# Mutating a minibinder against the phosphatase TpbA

The target is TpbA, a dual specificity protein phosphatase from Pseudomonas aeruginosa. The site considered here spans loops and helices and mixes charged, polar and hydrophobic side chains.

Target sequence: AETAAPRSPAWAQAVDPSINLYRMSPTLYRSALPNAQSVALLQRLQVKTVVSFIKDDDRAWLGQAPVRVVSLPTHADRVDDAEVLSVLRQLQAAEREGPVLMHCKHGNNRTGLFAAMYRIVVQGWDKQAALEEMQRGGFGDEDDMRDASAYVRGADVDGLRLAMANGECSPSRFALCHVREWMAQALDRP

The binder has 66 residues, with two helices joined by a loop.

Starting sequence: GVTEKQKRIIMVKFYILFKSKARIKEPYPQSDSDDGEGPTESDKKARKALDIIDKLLAKLEKLYDQ

Structure prediction before any mutation:
Amino acid sequence: AETAAPRSPAWAQAVDPSINLYRMSPTLYRSALPNAQSVALLQRLQVKTVVSFIKDDDRAWLGQAPVRVVSLPTHADRVDDAEVLSVLRQLQAAEREGPVLMHCKHGNNRTGLFAAMYRIVVQGWDKQAALEEMQRGGFGDEDDMRDASAYVRGADVDGLRLAMANGECSPSRFALCHVREWMAQALDRP
Amino acid sequence: GVTEKQKRIIMVKFYILFKSKARIKEPYPQSDSDDGEGPTESDKKARKALDIIDKLLAKLEKLYDQ
């Protein structure tokens, strides 16, 4: 049983503990790596897109299910702001087509990072509220999400929100996307 | 301070380091992997290389702003 304050009703709600599946919103779910037995449930939830943060091919467990597969392999200890913004935009775009499931291997580190950042950047939660959900929401032990916690604690929330709103690739002046654009412009004007 | 020519050189170095980073095979994630007995020697070398590149990128940021 939880030893602190009661679970917030705003936090993601359990749907299927066997794959760590939680509903964050009417259109967004988070989980561990599902299996073939999960397909019927995901179809009942009308999931249209599965976003994966691991290298494994989701088609292996989805089979012929009419679900779009988006592969975005990441490593939680090396995620940068540009990847976060890219993932959040892809989640929002996919949500416009119907419910989305995002997952990694265990559903708590890589998925937890993007879940927290979705709360902060897309839904406007403050950083501490998102961290509280990540750590106390029932998704796993705190040690299993150390990388996610480190990123979220250090995140430039104001910069990320502004970059998201402005369509910028990163709040960082020296992100690869900005450096790449500088190089392209320099080569076009010899 | 840093001249405009020096800033352009720094930006080329950023680009080269980012290209080098992109060539490194993604290392085994320390907290999220279940694909065996932990990171391989190749994974450990890749993580070291990425850490070195990130440190170099941070140094270039400081130099650019001088």

Every structure and binding outcome here is computed, and none comes from measurement. Each variant is built on and compared with the reference, the best design so far. The first reference is the starting design, which has no reliably predicted position on the target.

## 1. D34L

What is the predicted impact of D34L on binding strength?

Result: Predicted binding stays equally poor. Leucine removes a negative charge from the binder's loop and adds a hydrophobic group, but neither version docks convincingly. The binder keeps Asp34.

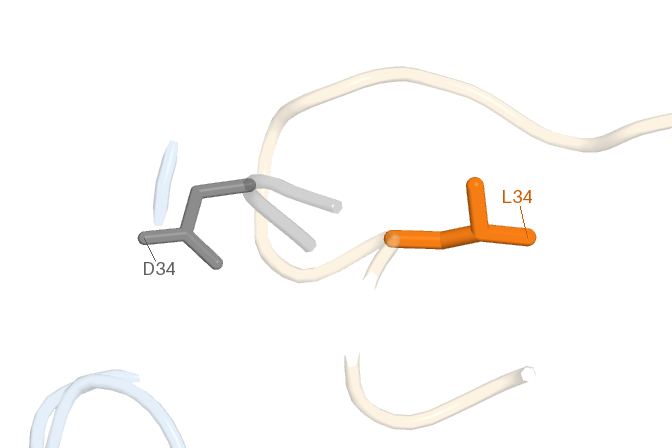
D34L is shown with the old side chain in gray and the new in orange, with no target residue (blue in the close-ups) near enough to draw. The close-ups each come from a single predicted structure, whose polar contacts are dashed; the description keeps to bonds found in a majority of the models.

## 2. R8V, E26T and E61N

Would R8V, E26T and E61N together be a gain or a loss for binding?

Result: Neither one, as predicted binding is just as poor. The mutations neutralize binder Arg8 and Glu26 in helix 1 and Glu61 in helix 2. No dependable binding mode emerges, and all are dropped.

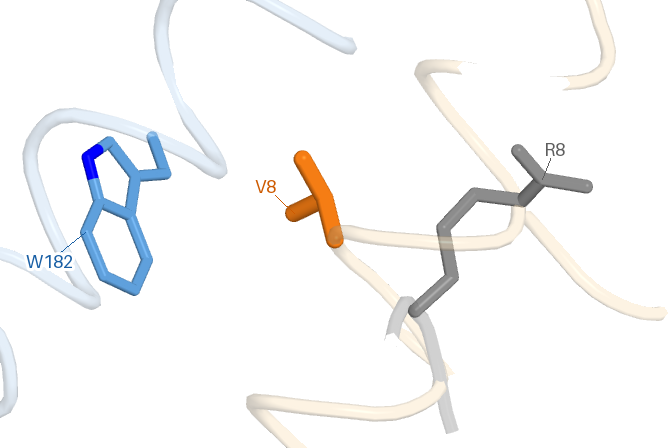
R8V is shown beside target Trp182.

## 3. V12A

Is the V12A variant a stronger binder than the reference?

Result: No, it is predicted to be equally weak. Alanine is smaller than valine and generally suits a helix better, but this change in helix 1 leaves the binder's placement uncertain. Val12 stays.

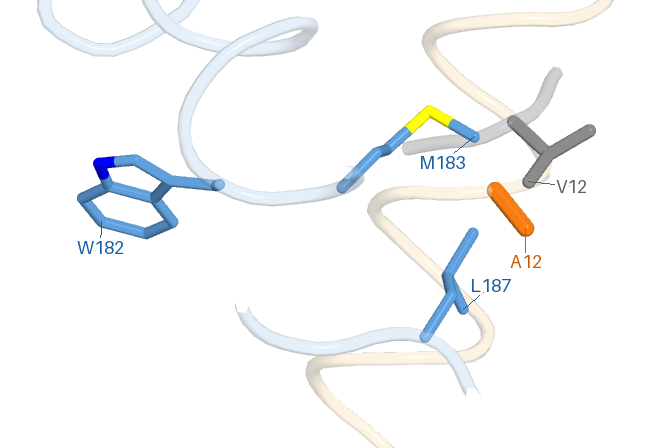
V12A is shown with target Trp182, Met183 and Leu187.

## 4. P27G

Does P27G make this a weaker binder?

Result: No, modelled binding is unchanged and still poor. Flexible glycine replaces rigid proline late in binder helix 1 without producing a credible complex. Pro27 is retained.

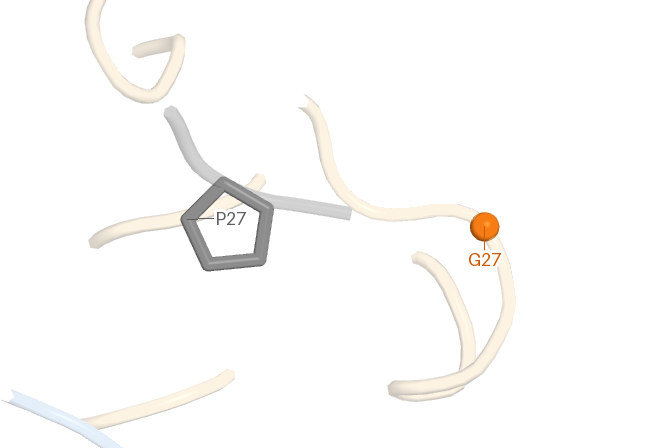
P27G is shown with the old binder overlaid on the new pose and no target residue in range.

## 5. D34I

What's the verdict on D34I?

Result: Neutral, with predicted binding as poor as before. Like leucine, isoleucine puts a hydrophobic group in the binder's acidic loop and leaves the docking unresolved. It is discarded.

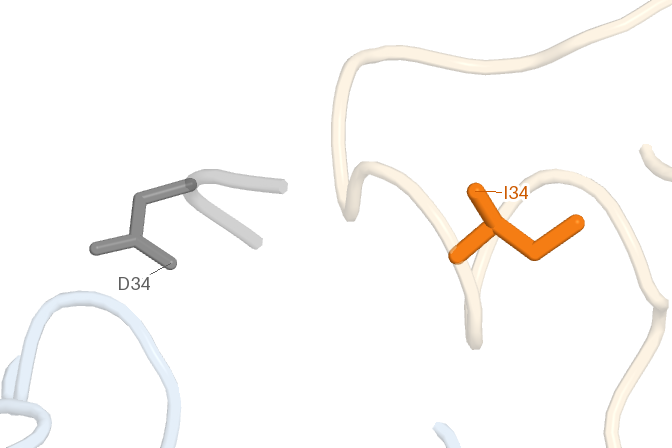
D34I is shown in overlay, with no target residue close enough to draw.

## 6. D32E

True or false: D32E would boost the binder's affinity.

Result: False; predicted affinity stays at the same low level. Glutamate extends this loop side chain's reach while keeping its charge, but the binder still has no well-defined placement. The reference is unchanged.

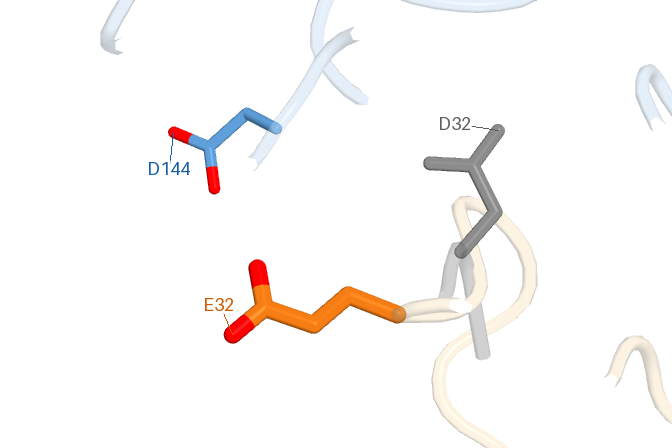
D32E is shown in overlay near target Asp144.

## 7. Y64L

How does Y64L affect binding strength?

Result: Computed binding is unaffected and remains poor. Leucine removes an aromatic ring and its hydroxyl near the end of binder helix 2. Neither version gives trustworthy contacts to compare, and Tyr64 stays.

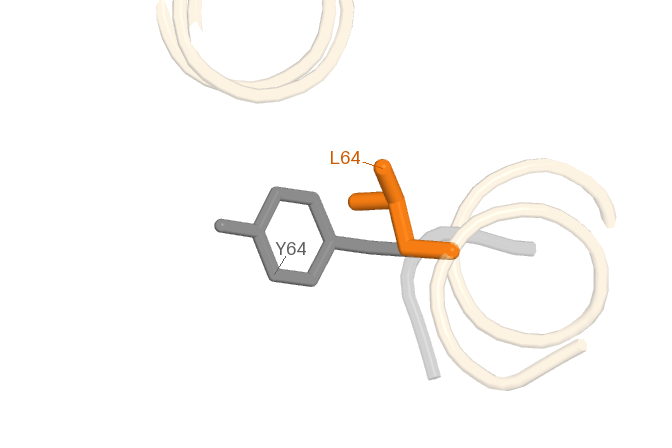
Y64L is shown in overlay, with no target residue nearby.

## 8. R8D, F18Q and K21R

Would R8D, F18Q and K21R together be a gain or a loss?

Result: A large predicted gain. The previously unplaced binder now docks, with all three helix 1 positions at the interface. Binder Asp8 rests against target Trp182. Binder Gln18 hydrogen-bonds to the backbone of target Phe174 and contacts Ala175, Leu176 and Val179. Binder Arg21 forms a salt bridge with target Asp80.

Glutamine can satisfy a backbone polar group as phenylalanine cannot, and arginine offers a carboxylate a broader bonding surface than lysine does. Either may help, but no variant separates the three mutations. All enter the new reference.

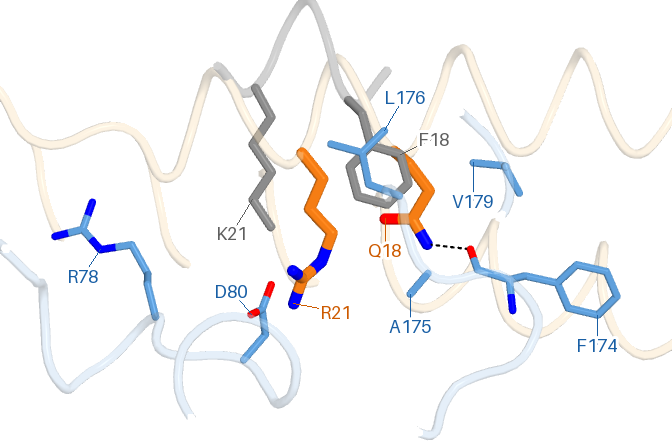
F18Q and K21R are shown with target Arg78, Asp80, Phe174, Ala175, Leu176 and Val179.

## 9. P29W

Is the P29W variant a stronger binder than the reference?

Result: Yes, it is predicted to be stronger. Binder Pro29, near the end of helix 1, has no persistent target contact, whereas tryptophan lies against target Pro73, Thr74, His75, Val79 and Glu83. Binder Asp34 also reaches target His75, while binder Arg47 leaves target Asp77.

The gain may come from the added contact surface or from lifting proline's backbone constraint. P29W is carried forward.

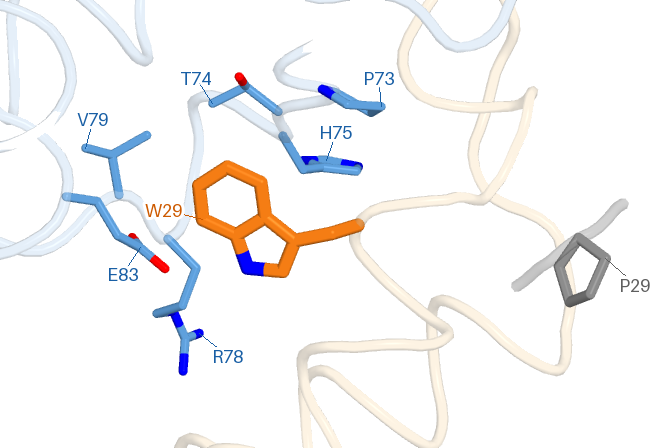
P29W is shown in overlay with target Pro73, Thr74, His75, Arg78, Val79 and Glu83.

## 10. F14M, W29E and D32Q

Do F14M, W29E and D32Q make this a weaker binder?

Result: No, predicted binding is about the same. In helix 1, binder Met14 keeps target Phe174 but loses Val179, and binder Glu29 gives up the tryptophan's contacts, only grazing target Lys55. In the loop, binder Gln32 trades a salt bridge with target Lys55 for a hydrogen bond to Asp147.

The binder shifts: its Asp34 and Asp35 lose target Arg110, while its Tyr28 gains a hydrogen bond to target Arg78. New contacts may offset the losses. The reference stands.

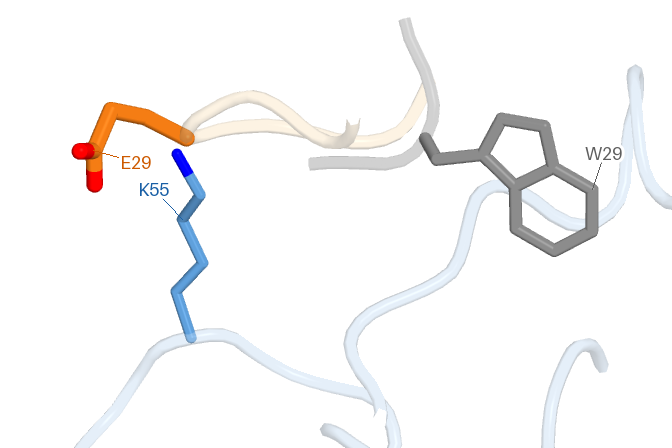
W29E is shown in overlay with target Lys55.

## 11. W29N

What's the verdict on W29N?

Result: Favourable, as predicted binding improves. Binder Asn29 gives up most of tryptophan's packing, but still touches target Thr74 and now hydrogen-bonds to Glu83. Binder Gln30 gains contact with target Pro73, and binder Arg47 with target Arg78.

A compact amide plausibly suits this largely polar patch better than a bulky ring, so covering more surface is not always the better choice. Asn29 enters the reference.

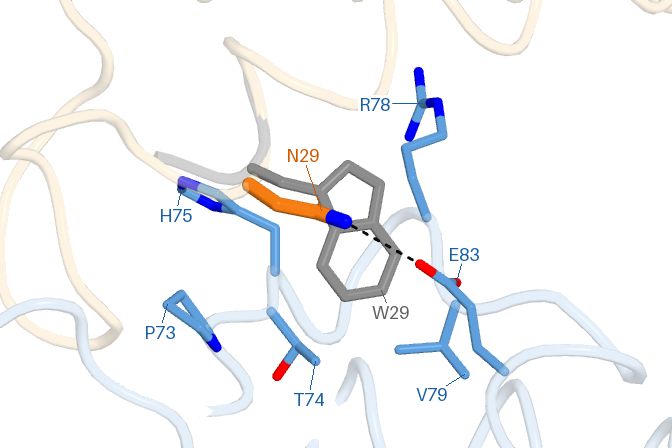
W29N is shown with target Pro73, Thr74, His75, Arg78, Val79 and Glu83.

## 12. Q30K

True or false: Q30K would boost the binder's affinity.

Result: True, predicted affinity rises slightly. At the end of helix 1, binder Lys30 keeps glutamine's contact with target Pro73 and adds Lys55. Binder Asn29 gains a backbone-to-backbone hydrogen bond with target Thr74, and the backbone of binder Asp34 bonds to target His75. Binder Arg47 loses its packing against target Arg78.

Two lysines offer no charge attraction, so the benefit may lie in packing and a better-seated backbone. Q30K is kept.

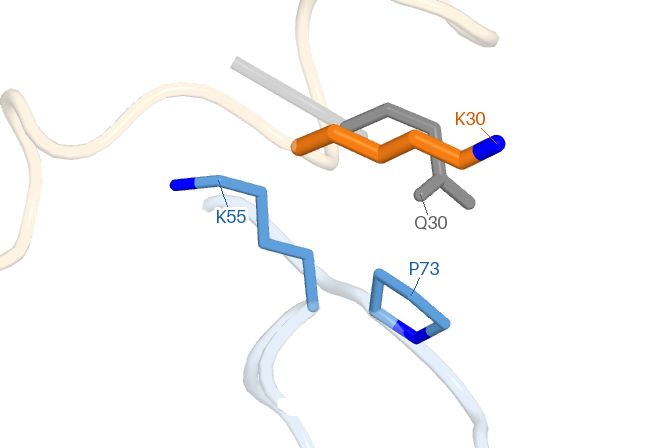
Q30K is shown with target Lys55 and Pro73.

## 13. K25Y

What is the impact of K25Y on binding strength?

Result: Predicted binding strength falls sharply. Binder Lys25, in helix 1, forms salt bridges with target Asp80 and Glu83, lies against Arg78 and hydrogen-bonds to its backbone. Tyrosine keeps the Arg78 interactions and hydrogen-bonds to target Thr74 and Glu83, but forms no salt bridge.

Binder Arg21 also loses its bridge to target Asp80, and binder Asn29 its backbone pairing with target Thr74. A bulky neutral ring seems both to leave the acids uncompensated and to disturb its neighbours. Lys25 stays.

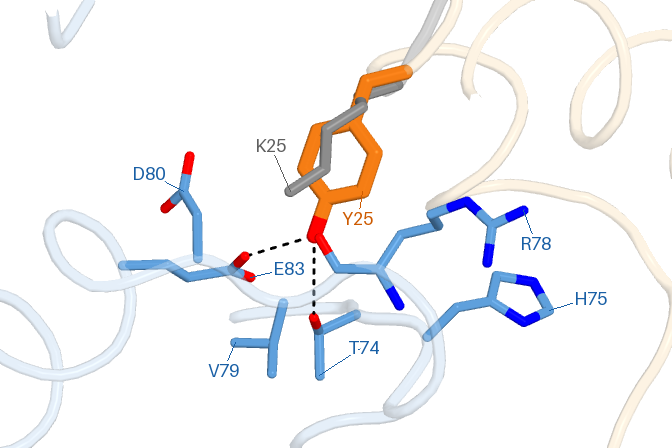
K25Y is shown with target Thr74, His75, Arg78, Val79, Asp80 and Glu83.

## 14. V12E, K30E and S33L

Would V12E, K30E and S33L together be a gain or a loss?

Result: A large predicted loss. In helix 1, binder Glu12 meets target Trp182 and Met183 as valine does, while binder Glu30 loses target Lys55 and Pro73. In the loop, binder Leu33 lacks serine's hydrogen bond to target His75 and instead bonds through its backbone to Arg110. The binder shifts, and its Tyr28 loses target His75 and Asp77.

Placing a charge against hydrophobic side chains is probably costly, but the blame cannot be assigned to one mutation. None is kept.

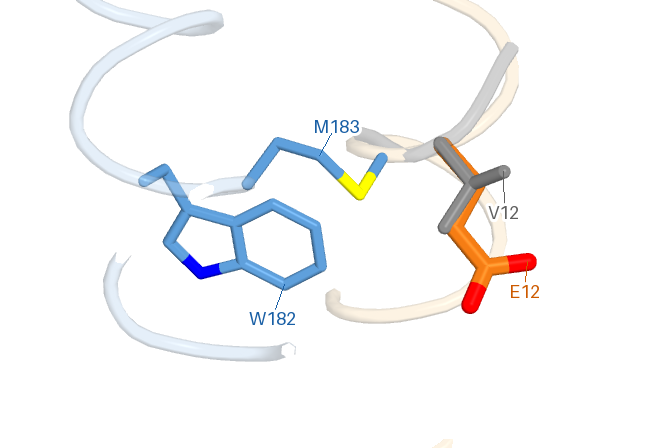
V12E is shown with target Trp182 and Met183.

## 15. D65W

Is the D65W variant a stronger binder than the reference?

Result: No, it is modelled as roughly equivalent. At the end of helix 2, binder Asp65's salt bridge with target Arg173 gives way to tryptophan packing against Arg173 and Phe174. Binder Tyr64 gains a hydrogen bond to that arginine, but binder Glu61 loses its bridge to it, and binder Met11 and Phe14 lose target Val179. The exchanges appear to cancel, and Asp65 stays.

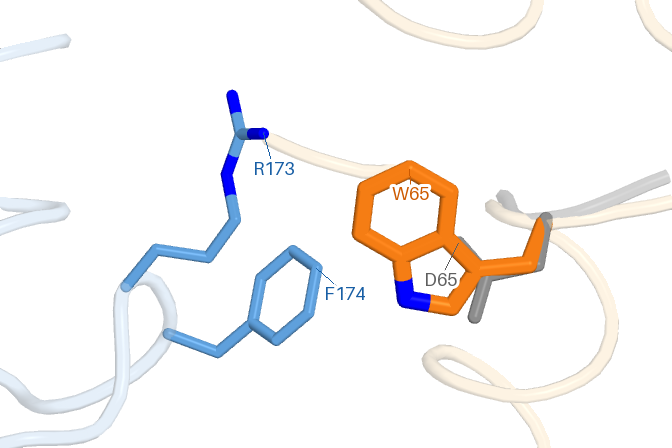
D65W is shown with target Arg173 and Phe174.

## 16. K25T

Does K25T make this a weaker binder?

Result: Yes, it is predicted to be slightly weaker. Short, neutral threonine makes no lasting contact from helix 1, giving up lysine's links to target Arg78, Asp80 and Glu83. Binder Asn29 loses its hydrogen bond to target Glu83, and binder Arg21 sits near the like-charged target Arg78.

Threonine and tyrosine both remove lysine's salt bridges, so charge loss alone cannot explain tyrosine's much larger penalty. Bulk may make the difference. Lys25 is retained.

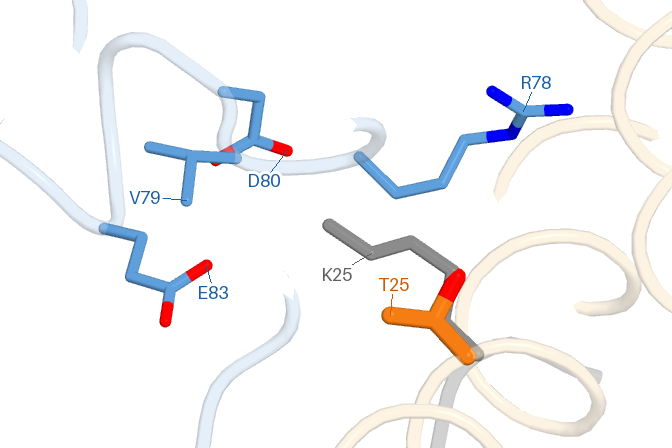
K25T is shown with target Arg78, Val79, Asp80 and Glu83.

## 17. D35N

What's the verdict on D35N?

Result: Neutral, with predicted binding essentially unchanged. Binder Asp35, in the loop, touches target Lys105 and forms a salt bridge with Arg110. Asparagine instead contacts target His106 and hydrogen-bonds to Asn108, Asn109 and the backbone of Asp144. These new bonds may compensate for the lost charge pair. The reference keeps Asp35.

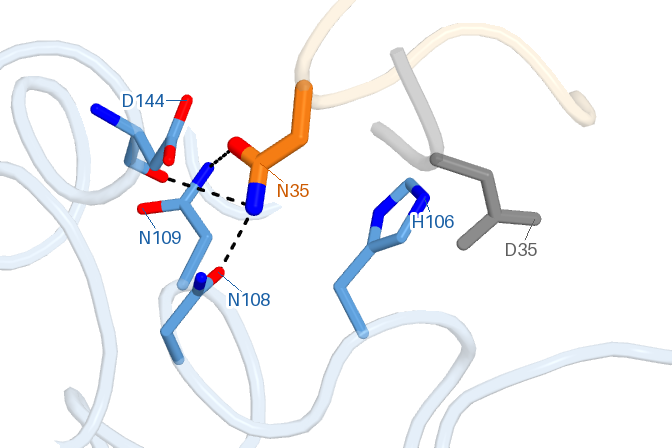
D35N is shown in overlay with target His106, Asn108, Asn109 and Asp144.

## The best design and what the target favours

Variant 12 ranks highest, with a confidently modelled interface and far better predicted binding than the start. Relative to the start, it carries R8D, F18Q, K21R, P29N and Q30K.

Final sequence: GVTEKQKDIIMVKFYILQKSRARIKEPYNKSDSDDGEGPTESDKKARKALDIIDKLLAKLEKLYDQ

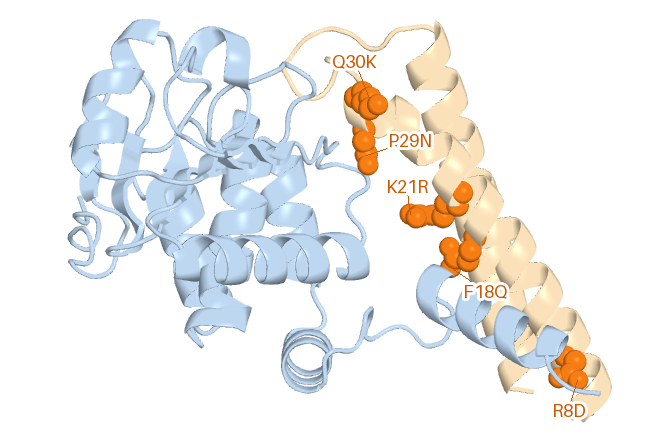
The final complex is shown with the target in pale blue, the binder in pale orange and the side chains that differ from the start as orange spheres.

The predictions favour a binder whose first helix matches two kinds of surface. Its Met11, Val12, Phe14 and Tyr15 supply hydrophobic and aromatic packing against target Phe174, Val179, Trp182 and Met183. Binder Asp8, the backbone-binding amide of Gln18 and the positive Arg21 are favoured as a group. Further along, binder Lys25 offers a long positive side chain to target Asp80 and Glu83, a small amide does best of the residues tried at position 29, and lysine has a slight edge at 30.

Binder acids complement the target's basic residues: Asp32 pairs with Lys55, Asp34 and Asp35 with Arg110, Asp51 with Arg78, and Glu61 and Asp65 with Arg173. Binder positions 35 and 65 tolerate replacements that make alternative contacts.

The predictions argue against proline at binder position 29, threonine and especially tyrosine at 25, and the combination of glutamates at 12 and 30 with leucine at 33.